The binder covers a patch of loops and neighboring helices on an archaeal flavodoxin-like domain-containing protein. The surface mixes positively charged arginines and lysines with hydrophobic side chains and exposed backbone. The binder itself is a 68-residue minibinder with four helices.

Target sequence: MLGEAMTNKTLVAYFTKGGASEEYAKVIAETLTANDLAVEMRNLAHDIPDVATFDTVVLGTGVRMFRVYRRWRKVLKQKALRDKRLFIFLSSGTAIEDPDKAVEKFLRPLMDKYGLKPTLLISFPGKIPEKWAKLDSEKETMKPEKAKAWAEKIAGQVQGKHV

Starting binder: GSEELDELVEAAEFYAAFSAELGELYKQGEEIFNAVTSEEEKEKLEEEFAKAFEENPEKFKELIKKLQ

Here is the predicted structure of the unmutated complex.
């Protein structure tokens, strides 16, 4: 009976080598679960799920040199994505000062290329690997509270609440 | 590849946004990358820049001069 109260199947899928998108994906998945969504969290490094089996799809990635990861880009080729409630996030250094620029630079061209119209696009600040961080100028840059707030908006959209 | 190397390559865009000097070099590399239309050449360039970035900023700068 409890499983029947969770009617929306939600995928939170991510790909990252630096770990920032994984941390944000965990916060997002936890927040959506707290809002009674049935959430499945997937690391795309291990397998690429068939998005057709989900009602809501949240995709997240980082940047490898000049573009988002190729393996993450392959998910965008699934035609079933066009029929989903789609939400996309990016972890980036650009988002520290200009998250809208990060979205326009790294995500928007792919949305145009694949004809995708996500309900929300966002970029969150990425992180510097601890090994490379010095003290003052490399403090913790991640903003998990922003990912939580964003996931609350997702839950509202999925459950018919106003934004 | 080690997780350290993978983490470093993902951080390249981050360092570029964080450091004025590395940001200028990254911008120049990005302009070279965007001028190429072949996907095969783009992948080669990304890997060359990733390799140079892994070694040190001077190698990154040398690669930019070579390709300009």
């Amino acid at each position: 009976m409890l499983g029947e109260a969770m009617t929306n199947k939600t995928l939170v899928a991510y790909f990252t080598k630096g770990g920032a998108s994984e941390e944000y994906a965990k916060v997002i998945a936890e927040t959506l679960t707290a809002n009674d969504l049935a959430v499945e969290m997937r690391n795309l490094a291990h397998d690429i799920p068939d998005v057709a089996t989900f009602d809501t799809v949240v995709l997240g990635t980082g940047v490898r040199m000049f573009r988002v990861y190729r393996r993450w880009r392959k998910v965008l080729k699934q035609k079933a994505l066009r029929d989903k409630r789609l939400f996309i996030f990016l972890s980036s250094g650009t988002a520290i000062e200009d998250p809208d620029k990060a979205v326009e630079k790294f995500l928007r061209p792919l949305m145009d290329k694949y004809g995708l119209k996500p309900t929300l696009l966002i970029s969150f600040p990425g992180k510097i690997p601890e090994k490379w961080a010095k003290l003052d100028s490399e403090k913790e840059t991640m903003k998990p509270e922003k990912a939580k707030a964003w996931a609350e908006k997702i839950a509202g959209q999925v459950q018919g609440k106003h934004v | 590849g080690s997780e350290e190397l993978d983490e470093l390559v993902e951080a390249a865009e981050f360092y570029a946004a964080f450091s004025a000097e590395l940001g200028e070099l990254y911008k120049q590399g990005e302009e070279i990358f965007n001028a190429v239309t072949s996907e095969e050449e783009k992948e080669k360039l990304e890997e060359e820049f990733a390799k140079a970035f892994e070694e040190n900023p001077e190698k990154f700068k040398e690669l930019i001069k070579k390709l300009q």

All structures and binding effects here are computed predictions, with no experimental measurements behind them. Each candidate adds mutations to the template, meaning the best binder so far, and the template changes only when a candidate beats it.

## Positions 12 and 33

Binder A12 touches target M65, while binder F33 rests against target F66 and R67. Does A12→L/F33→E leave binding increased, decreased or unchanged?

Predicted binding is greatly decreased, and the binder has no reliable placement. Glutamate is probably a poor substitute for a ring beside target F66, though the mutations are not tested separately.

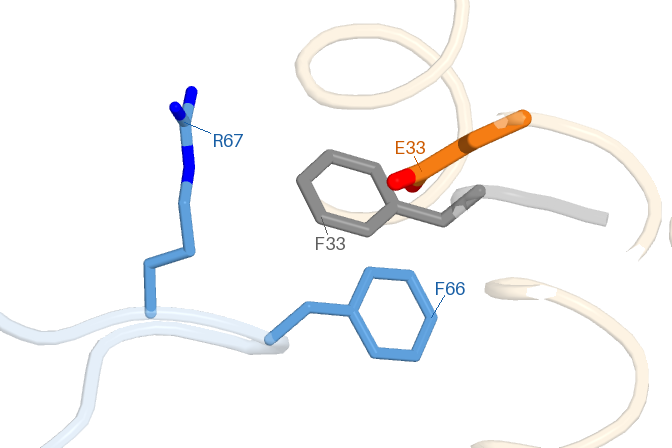
F33→E laid onto the template's pose beside target F66 and R67, with the old side chain gray, the new one orange and target residues blue. Only one of the repeated predictions is pictured each time, with dashes for its possible hydrogen bonds; some don't hold up in repeat predictions, and the text doesn't count them.

## Positions 46 and 50

Binder E46 forms a salt bridge with target R67, and binder A50 grazes target R64 and M65. Does E46→I/A50→L make the binder less effective?

Yes, it is predicted to be less effective. The isoleucine meets target R64 and the leucine target M65, but salt bridges to target R67, R70, R73 and K131 are lost. The added packing apparently cannot cover that cost.

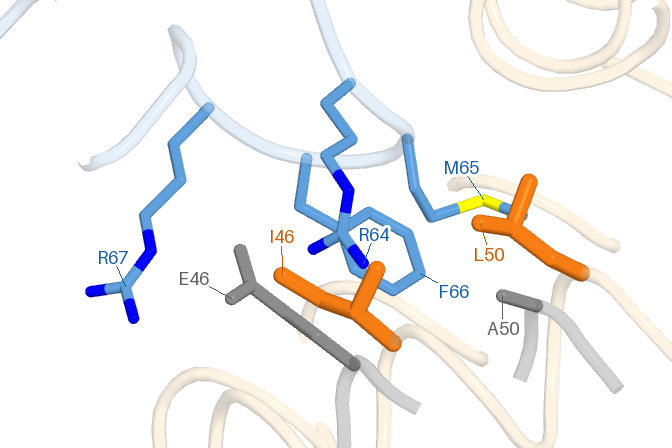
E46→I/A50→L beside target R64, M65, F66 and R67.

## Positions 46 and 47

Binder E46 and E47 pair with target R67 and R64, respectively. Would E46→R/E47→L disrupt binding?

Yes, modelled binding is severely disrupted, with no dependable pose. Removing negative charges and adding a positive one beside the target's arginines likely turns attraction into repulsion.

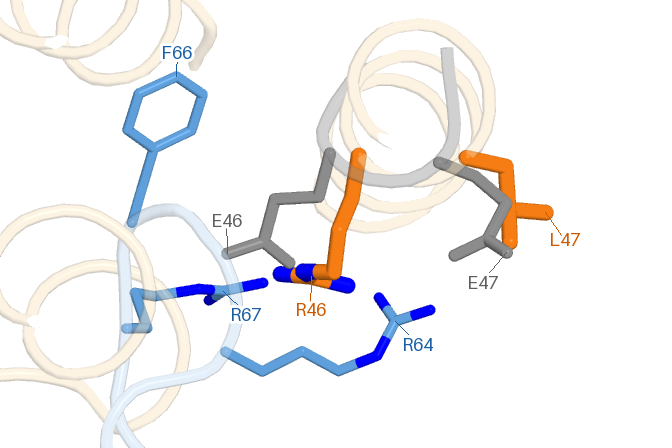
E46→R/E47→L laid onto the template's pose, near target R64, F66 and R67.

## Positions 33 and 46

Binder F33 lies against target F66 and R67, and binder E46 pairs with that same arginine. Does F33→L/E46→R raise binding, lower it or leave it alone?

It lowers predicted binding sharply, and the binder's position becomes uncertain. Charge repulsion is again plausible, although losing the aromatic ring may also matter.

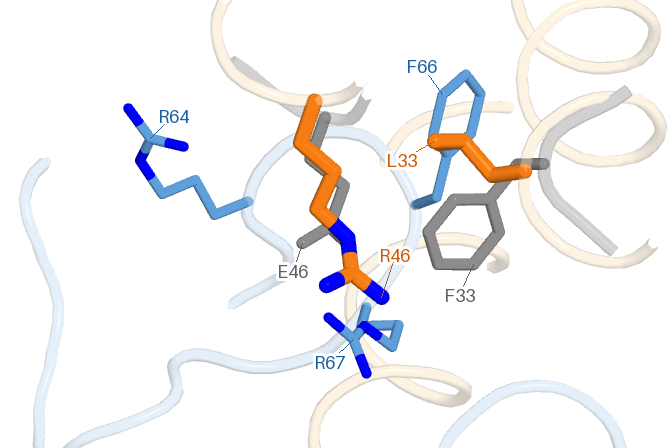
F33→L/E46→R overlaid on the template's pose, with target R64, F66 and R67.

## Positions 9, 17 and 18

Binder V9 contacts target R64, binder A17 sits against target G93, and binder F18 touches target I96, S137 and E138. Is the binder less effective with V9→W/A17→L/F18→Y?

Yes, its computed binding is weaker. The tryptophan reaches target R64 and M65, but the leucine only skims target G93 and T94, and the tyrosine hardly meets target I96. The extra bulk may keep the first helix from seating closely.

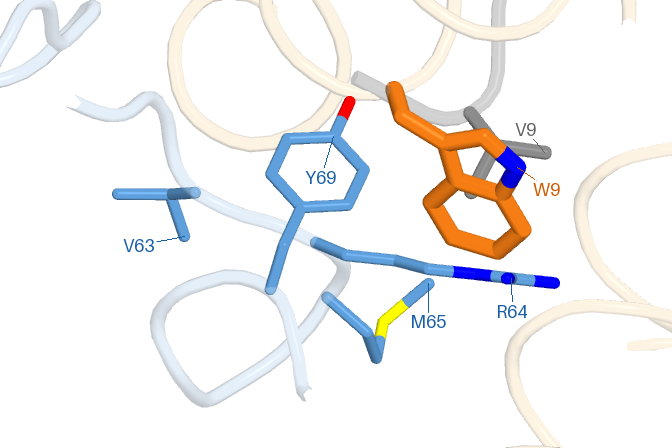
V9→W among target V63, R64, M65 and Y69.

## Positions 10 and 39

Binder E10 hydrogen-bonds to target T16 and Y69 and to the backbone of target K17 and G18. Binder E39 pairs with target R67 and R73. Would E10→F/E39→Y interfere with binding?

Yes, predicted binding suffers badly, and no trustworthy pose emerges. Aromatic rings cannot reproduce a carboxylate's polar network, which probably explains the loss at one or both sites.

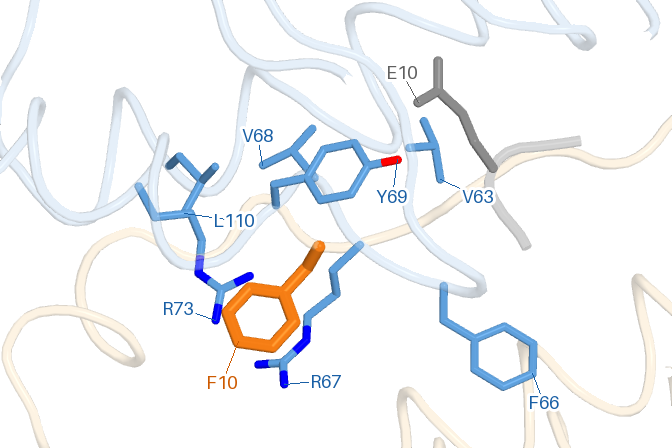
E10→F laid onto the template's pose, with target residues including V63, R67, Y69 and R73.

## Positions 18 and 26

Binder F18 touches target I96, S137 and E138. Binder Y26 lies against target M65 and F66 and hydrogen-bonds to that methionine's backbone. Is binding stronger, weaker or the same with F18→H/Y26→V?

It is predicted to be weaker. The histidine just brushes target E138, and the valine target F66. The pose shifts, and binder E10 loses hydrogen bonds to target T16 and K17, suggesting that the replaced rings help position the binder.

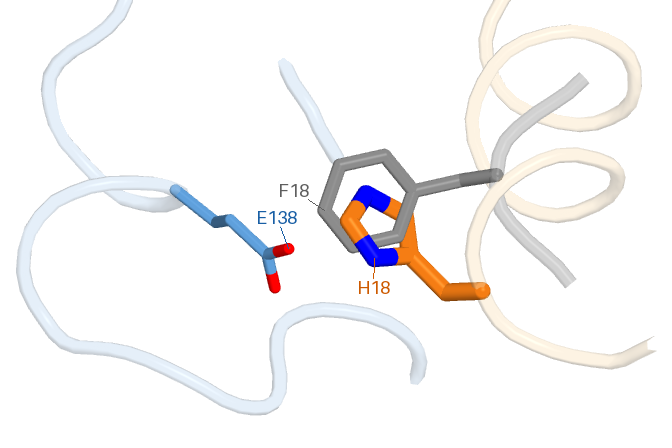
F18→H near target E138, with the old binder laid onto the new pose.

## Positions 15, 26 and 39

Binder Y15 contacts target I128 and W132, binder Y26 holds target M65 and F66, and binder E39 pairs with target R67 and R73. Does Y15→L/Y26→D/E39→W render the binder less effective?

Yes, far less effective in the prediction, which cannot place it reliably. Giving up aromatic packing and charge pairing together is likely too costly.

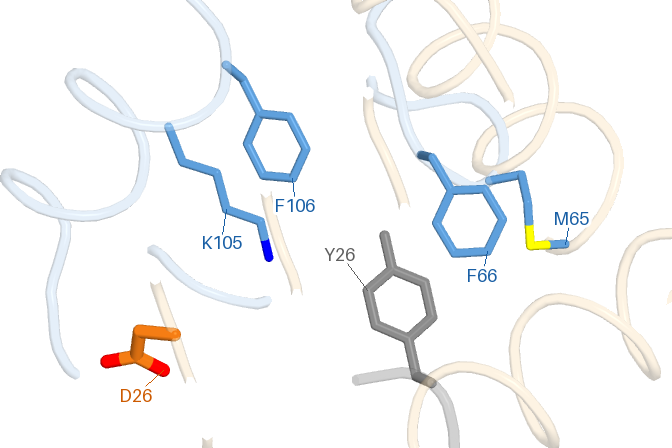
Y26→D overlaid on the template's pose, with target M65, F66, K105 and F106.

## Positions 12, 18 and 29

Binder A12 touches target M65, binder F18 meets target I96, S137 and E138, and binder G29 scarcely reaches target F66. Would A12→L/F18→V/G29→A disrupt binding?

No, it enhances predicted binding, and this candidate becomes the template. The leucine stays on target M65 and the alanine settles against target F66, while the valine only grazes target I96. Better filling around the target's hydrophobic loop may help, as may alanine's preference for helices. Since A12→L is tolerated here, F33→E looks the likelier cause of the first candidate's loss.

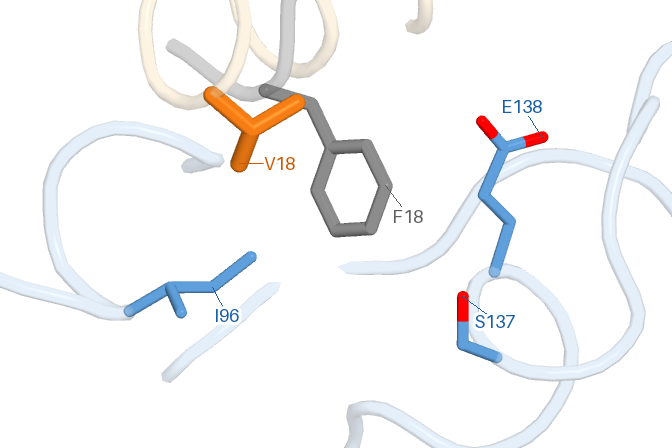
F18→V beside target I96, S137 and E138.

## Positions 11 and 39

Binder A11 now touches target I128, and binder E39 still pairs with target R67 and R73. Does A11→G/E39→D increase binding, decrease it or change nothing?

Computed binding decreases. Glycine makes no lasting contact, and the shorter aspartate keeps target R67 but loses R73. Binder E10 also loses hydrogen bonds. Reduced reach and a more flexible helix could both contribute.

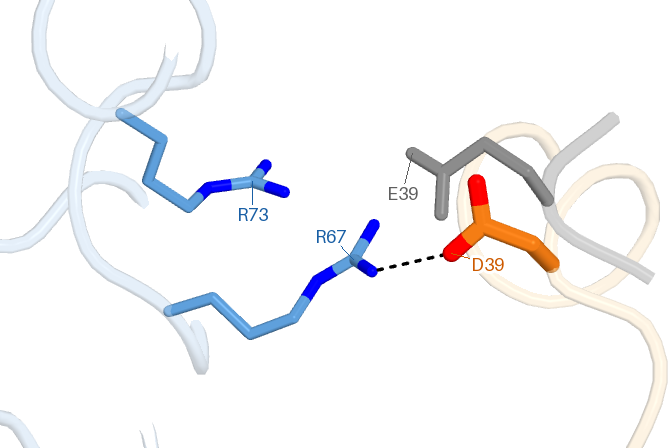
E39→D with target R67 and R73.

## Positions 13, 14 and 39

Binder E13 nestles among target V63, S92 and F106, hydrogen-bonding to target G93 and T94. Binder F14 contacts target G93, I96, I128 and T141, and binder E39 pairs with target R67 and R73. Does E13→L/F14→Y/E39→I weaken the binder's hold?

Yes, predicted binding is much weaker, with no credible pose. Hydrophobic replacements probably leave the glutamates' polar partners unsatisfied, and the tyrosine's share is unknown.

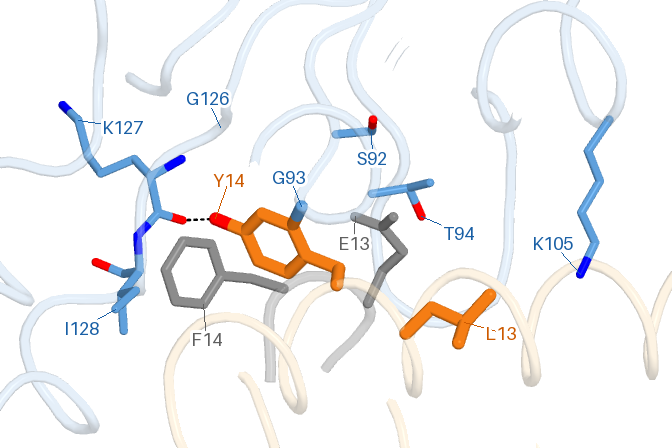
E13→L/F14→Y with target residues including S92, G93, T94 and I128.

## Positions 9 and 43

Binder V9 rests on target R64 and M65, while binder E43 forms a salt bridge with target R70. Would V9→L/E43→Y disturb binding?

No, modelled binding improves, making this the new template. The leucine keeps the same neighbors and adds a backbone-to-backbone hydrogen bond with target M65. The tyrosine lies against target R64, R67 and R70. Aromatic rings suit arginine's flat, charged end, so either mutation could supply the gain.

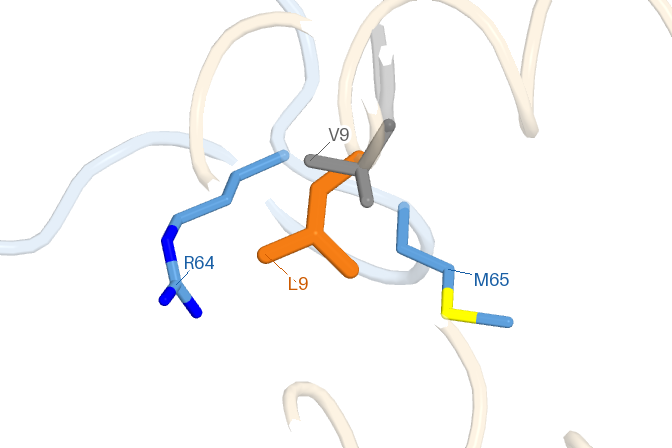
V9→L beside target R64 and M65.

## Positions 6 and 33

Binder D6 touches target K17 and Y69 and pairs with target R64. Binder F33 rests on target F66 and R67. Is binding increased, decreased or unchanged by D6→E/F33→W?

Predicted binding is increased, and both mutations join the template. The glutamate keeps target K17 and the salt bridge, and the tryptophan keeps target F66 and R67. The contacts alone do not explain the gain, though longer reach or a broader ring might.

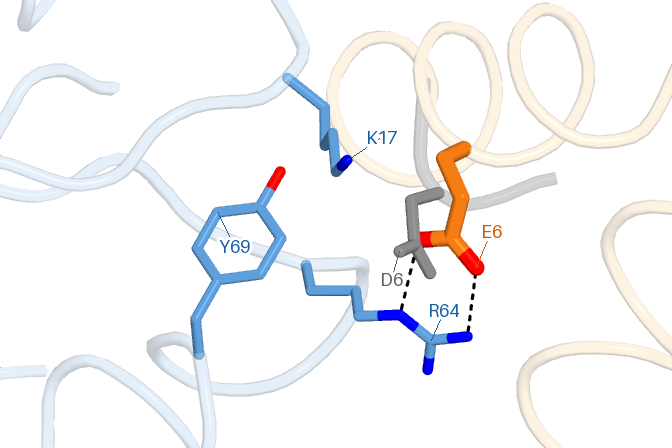
D6→E with target K17, R64 and Y69.

## Positions 6 and 43

Binder E6 touches target K17 and pairs with target R64, while binder Y43 leans on target R64 and R70. Does E6→Q/Y43→Q make the binder less effective?

Yes, it is expected to be far less effective. Binder Q6 trades the salt bridge for a hydrogen bond, and binder Q43 hardly reaches target R67 and R70. Neutral amides seem to replace neither charge nor ring well beside these arginines.

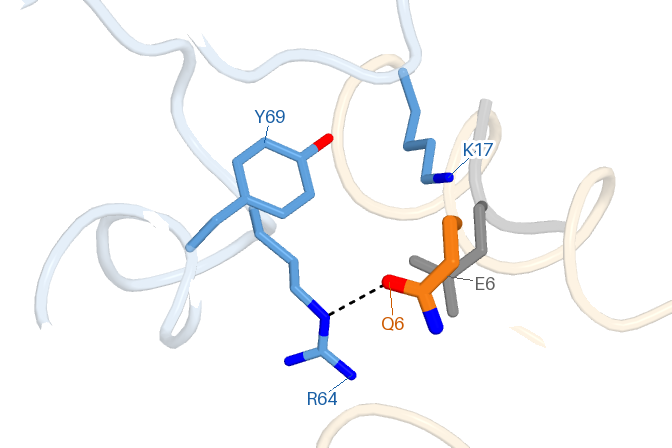
E6→Q beside target K17, R64 and Y69.

## Positions 8 and 46

Binder L8 contacts target W132, and binder E46 now pairs with target R64 and R67. Would L8→I/E46→D disrupt binding?

Yes, computed binding is heavily disrupted. The isoleucine still meets target W132. The aspartate keeps target R64 and gains hydrogen bonds to the backbone of target M65 and F66, but gives up R67. Binder E6 loses its salt bridge and binder L9 its backbone hydrogen bond. A shorter acid may rearrange this region, though such mixed changes do not fully explain the large drop.

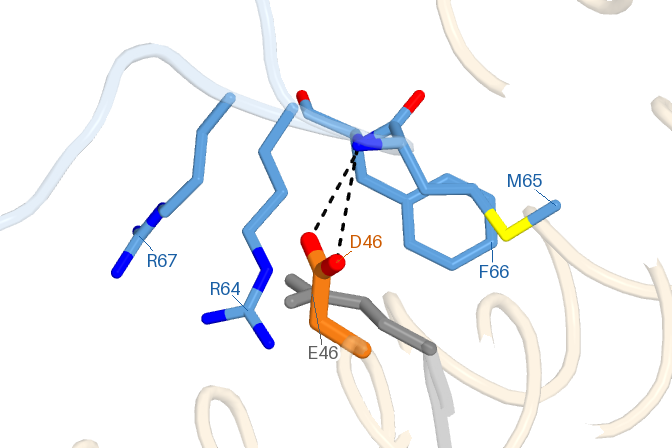
E46→D with target R64, M65, F66 and R67.

## Positions 9, 15 and 60

Binder L9 touches target R64 and M65, and binder Y15 touches target I128 and W132, each also hydrogen-bonding to target backbone. Binder F60 contacts target M65. Does binding rise, fall or hold steady with L9→I/Y15→W/F60→D?

Predicted binding falls steeply, leaving no reliable pose. A charge in the hydrophobic surroundings of target M65 is a likely cause, but the other new side chains may also fit poorly.

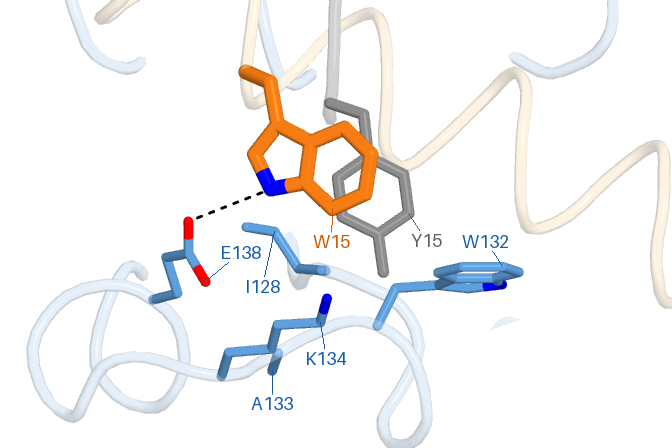
Y15→W near target I128, W132, A133, K134 and E138.

## Positions 13, 43 and 46

Binder E13 hydrogen-bonds to target G93 and T94, binder Y43 rests on target R64 and R70, and binder E46 pairs with target R64 and R67. Is the binder less effective with E13→D/Y43→E/E46→Q?

Yes, by a wide predicted margin. The aspartate retains target V63 and G93 but loses T94, presumably for lack of reach. Binder E43 pairs with target R64, while binder Q46 hydrogen-bonds to target R64 and M65. These new contacts apparently fail to compensate.

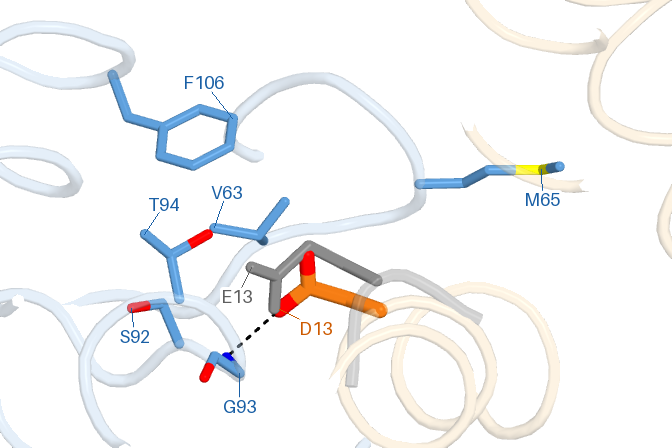
E13→D among target V63, M65, S92, G93, T94 and F106.

## Positions 6, 13 and 49

Binder E6 engages target K17 and R64, binder E13 bonds to target G93 and T94, and binder F49 covers target M65 and F66. Would E6→Q/E13→V/F49→Q impair binding?

Yes, modelled binding is severely impaired, and the pose is unresolved. The likely reason is the combined loss of charge pairing, side-chain hydrogen bonds and aromatic packing.

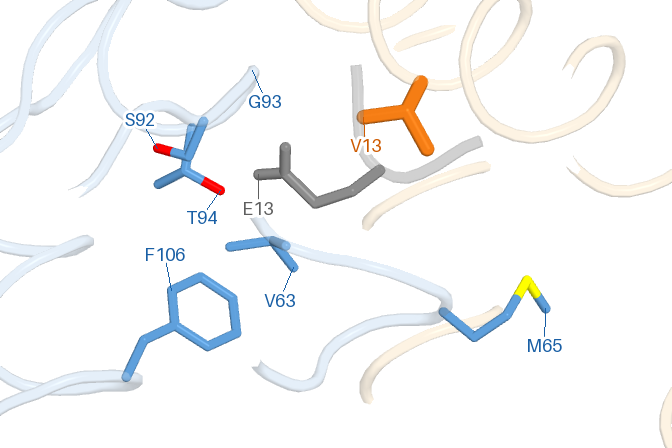
E13→V with target V63, M65, S92, G93, T94 and F106.

## Positions 9, 49 and 54

Binder L9 contacts target R64 and M65, binder F49 lies on target M65 and F66, and binder E54 grazes target W132. Does L9→M/F49→W/E54→F leave binding increased, decreased or unchanged?

Predicted binding is decreased. The methionine preserves leucine's contacts and the phenylalanine reaches target W132, but the tryptophan keeps only target F66. Binder L12 also loses target M65, and binder Y15 its packing against target W132. The larger rings may displace useful neighbors.

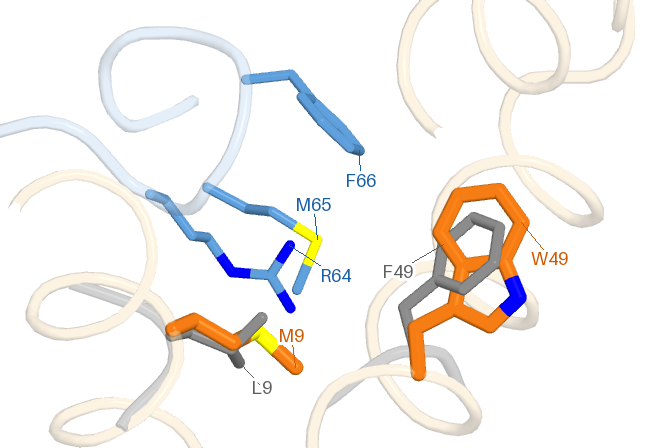
L9→M/F49→W beside target R64, M65 and F66.

## What this target wants

The best design overall carries D6→E/V9→L/A12→L/F18→V/G29→A/F33→W/E43→Y. It is predicted to bind far better than the start, with a confidently modelled interface.

Final binder: GSEELEELLEALEFYAAVSAELGELYKQAEEIWNAVTSEEEKYKLEEEFAKAFEENPEKFKELIKKLQ

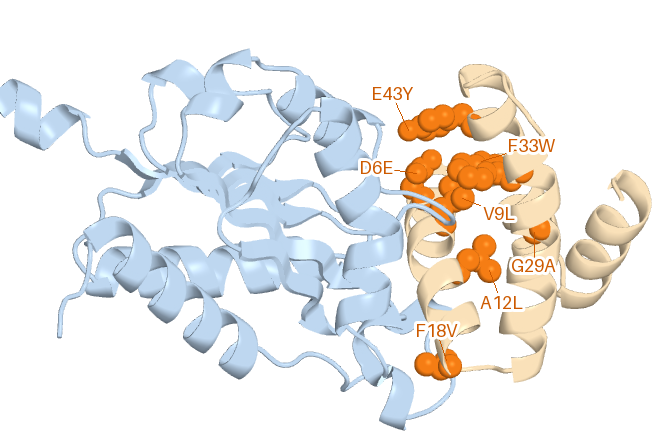
The whole final complex, with the target pale blue, the binder pale orange and side chains that differ from the start as orange spheres.

Because mutations come in groups, preferences at single positions are inferences. The predictions favor a snug hydrophobic cradle around target M65 and F66, built from binder L9, L12, Y26, A29, W33, F49 and F60. Binder L8, A11, F14 and Y15 cover a second patch around target I128 and W132, while binder position 18 can do without a ring.

They also favor glutamates at binder positions 10 and 13 to hydrogen-bond with the target around T16 and T94. Facing the target's arginines, they favor glutamates at binder positions 6, 39 and 46 and a tyrosine at 43. The changes they weigh against are shortening, neutralizing or reversing those acids, putting charge into the hydrophobic cradle, and adding bulk that displaces existing contacts.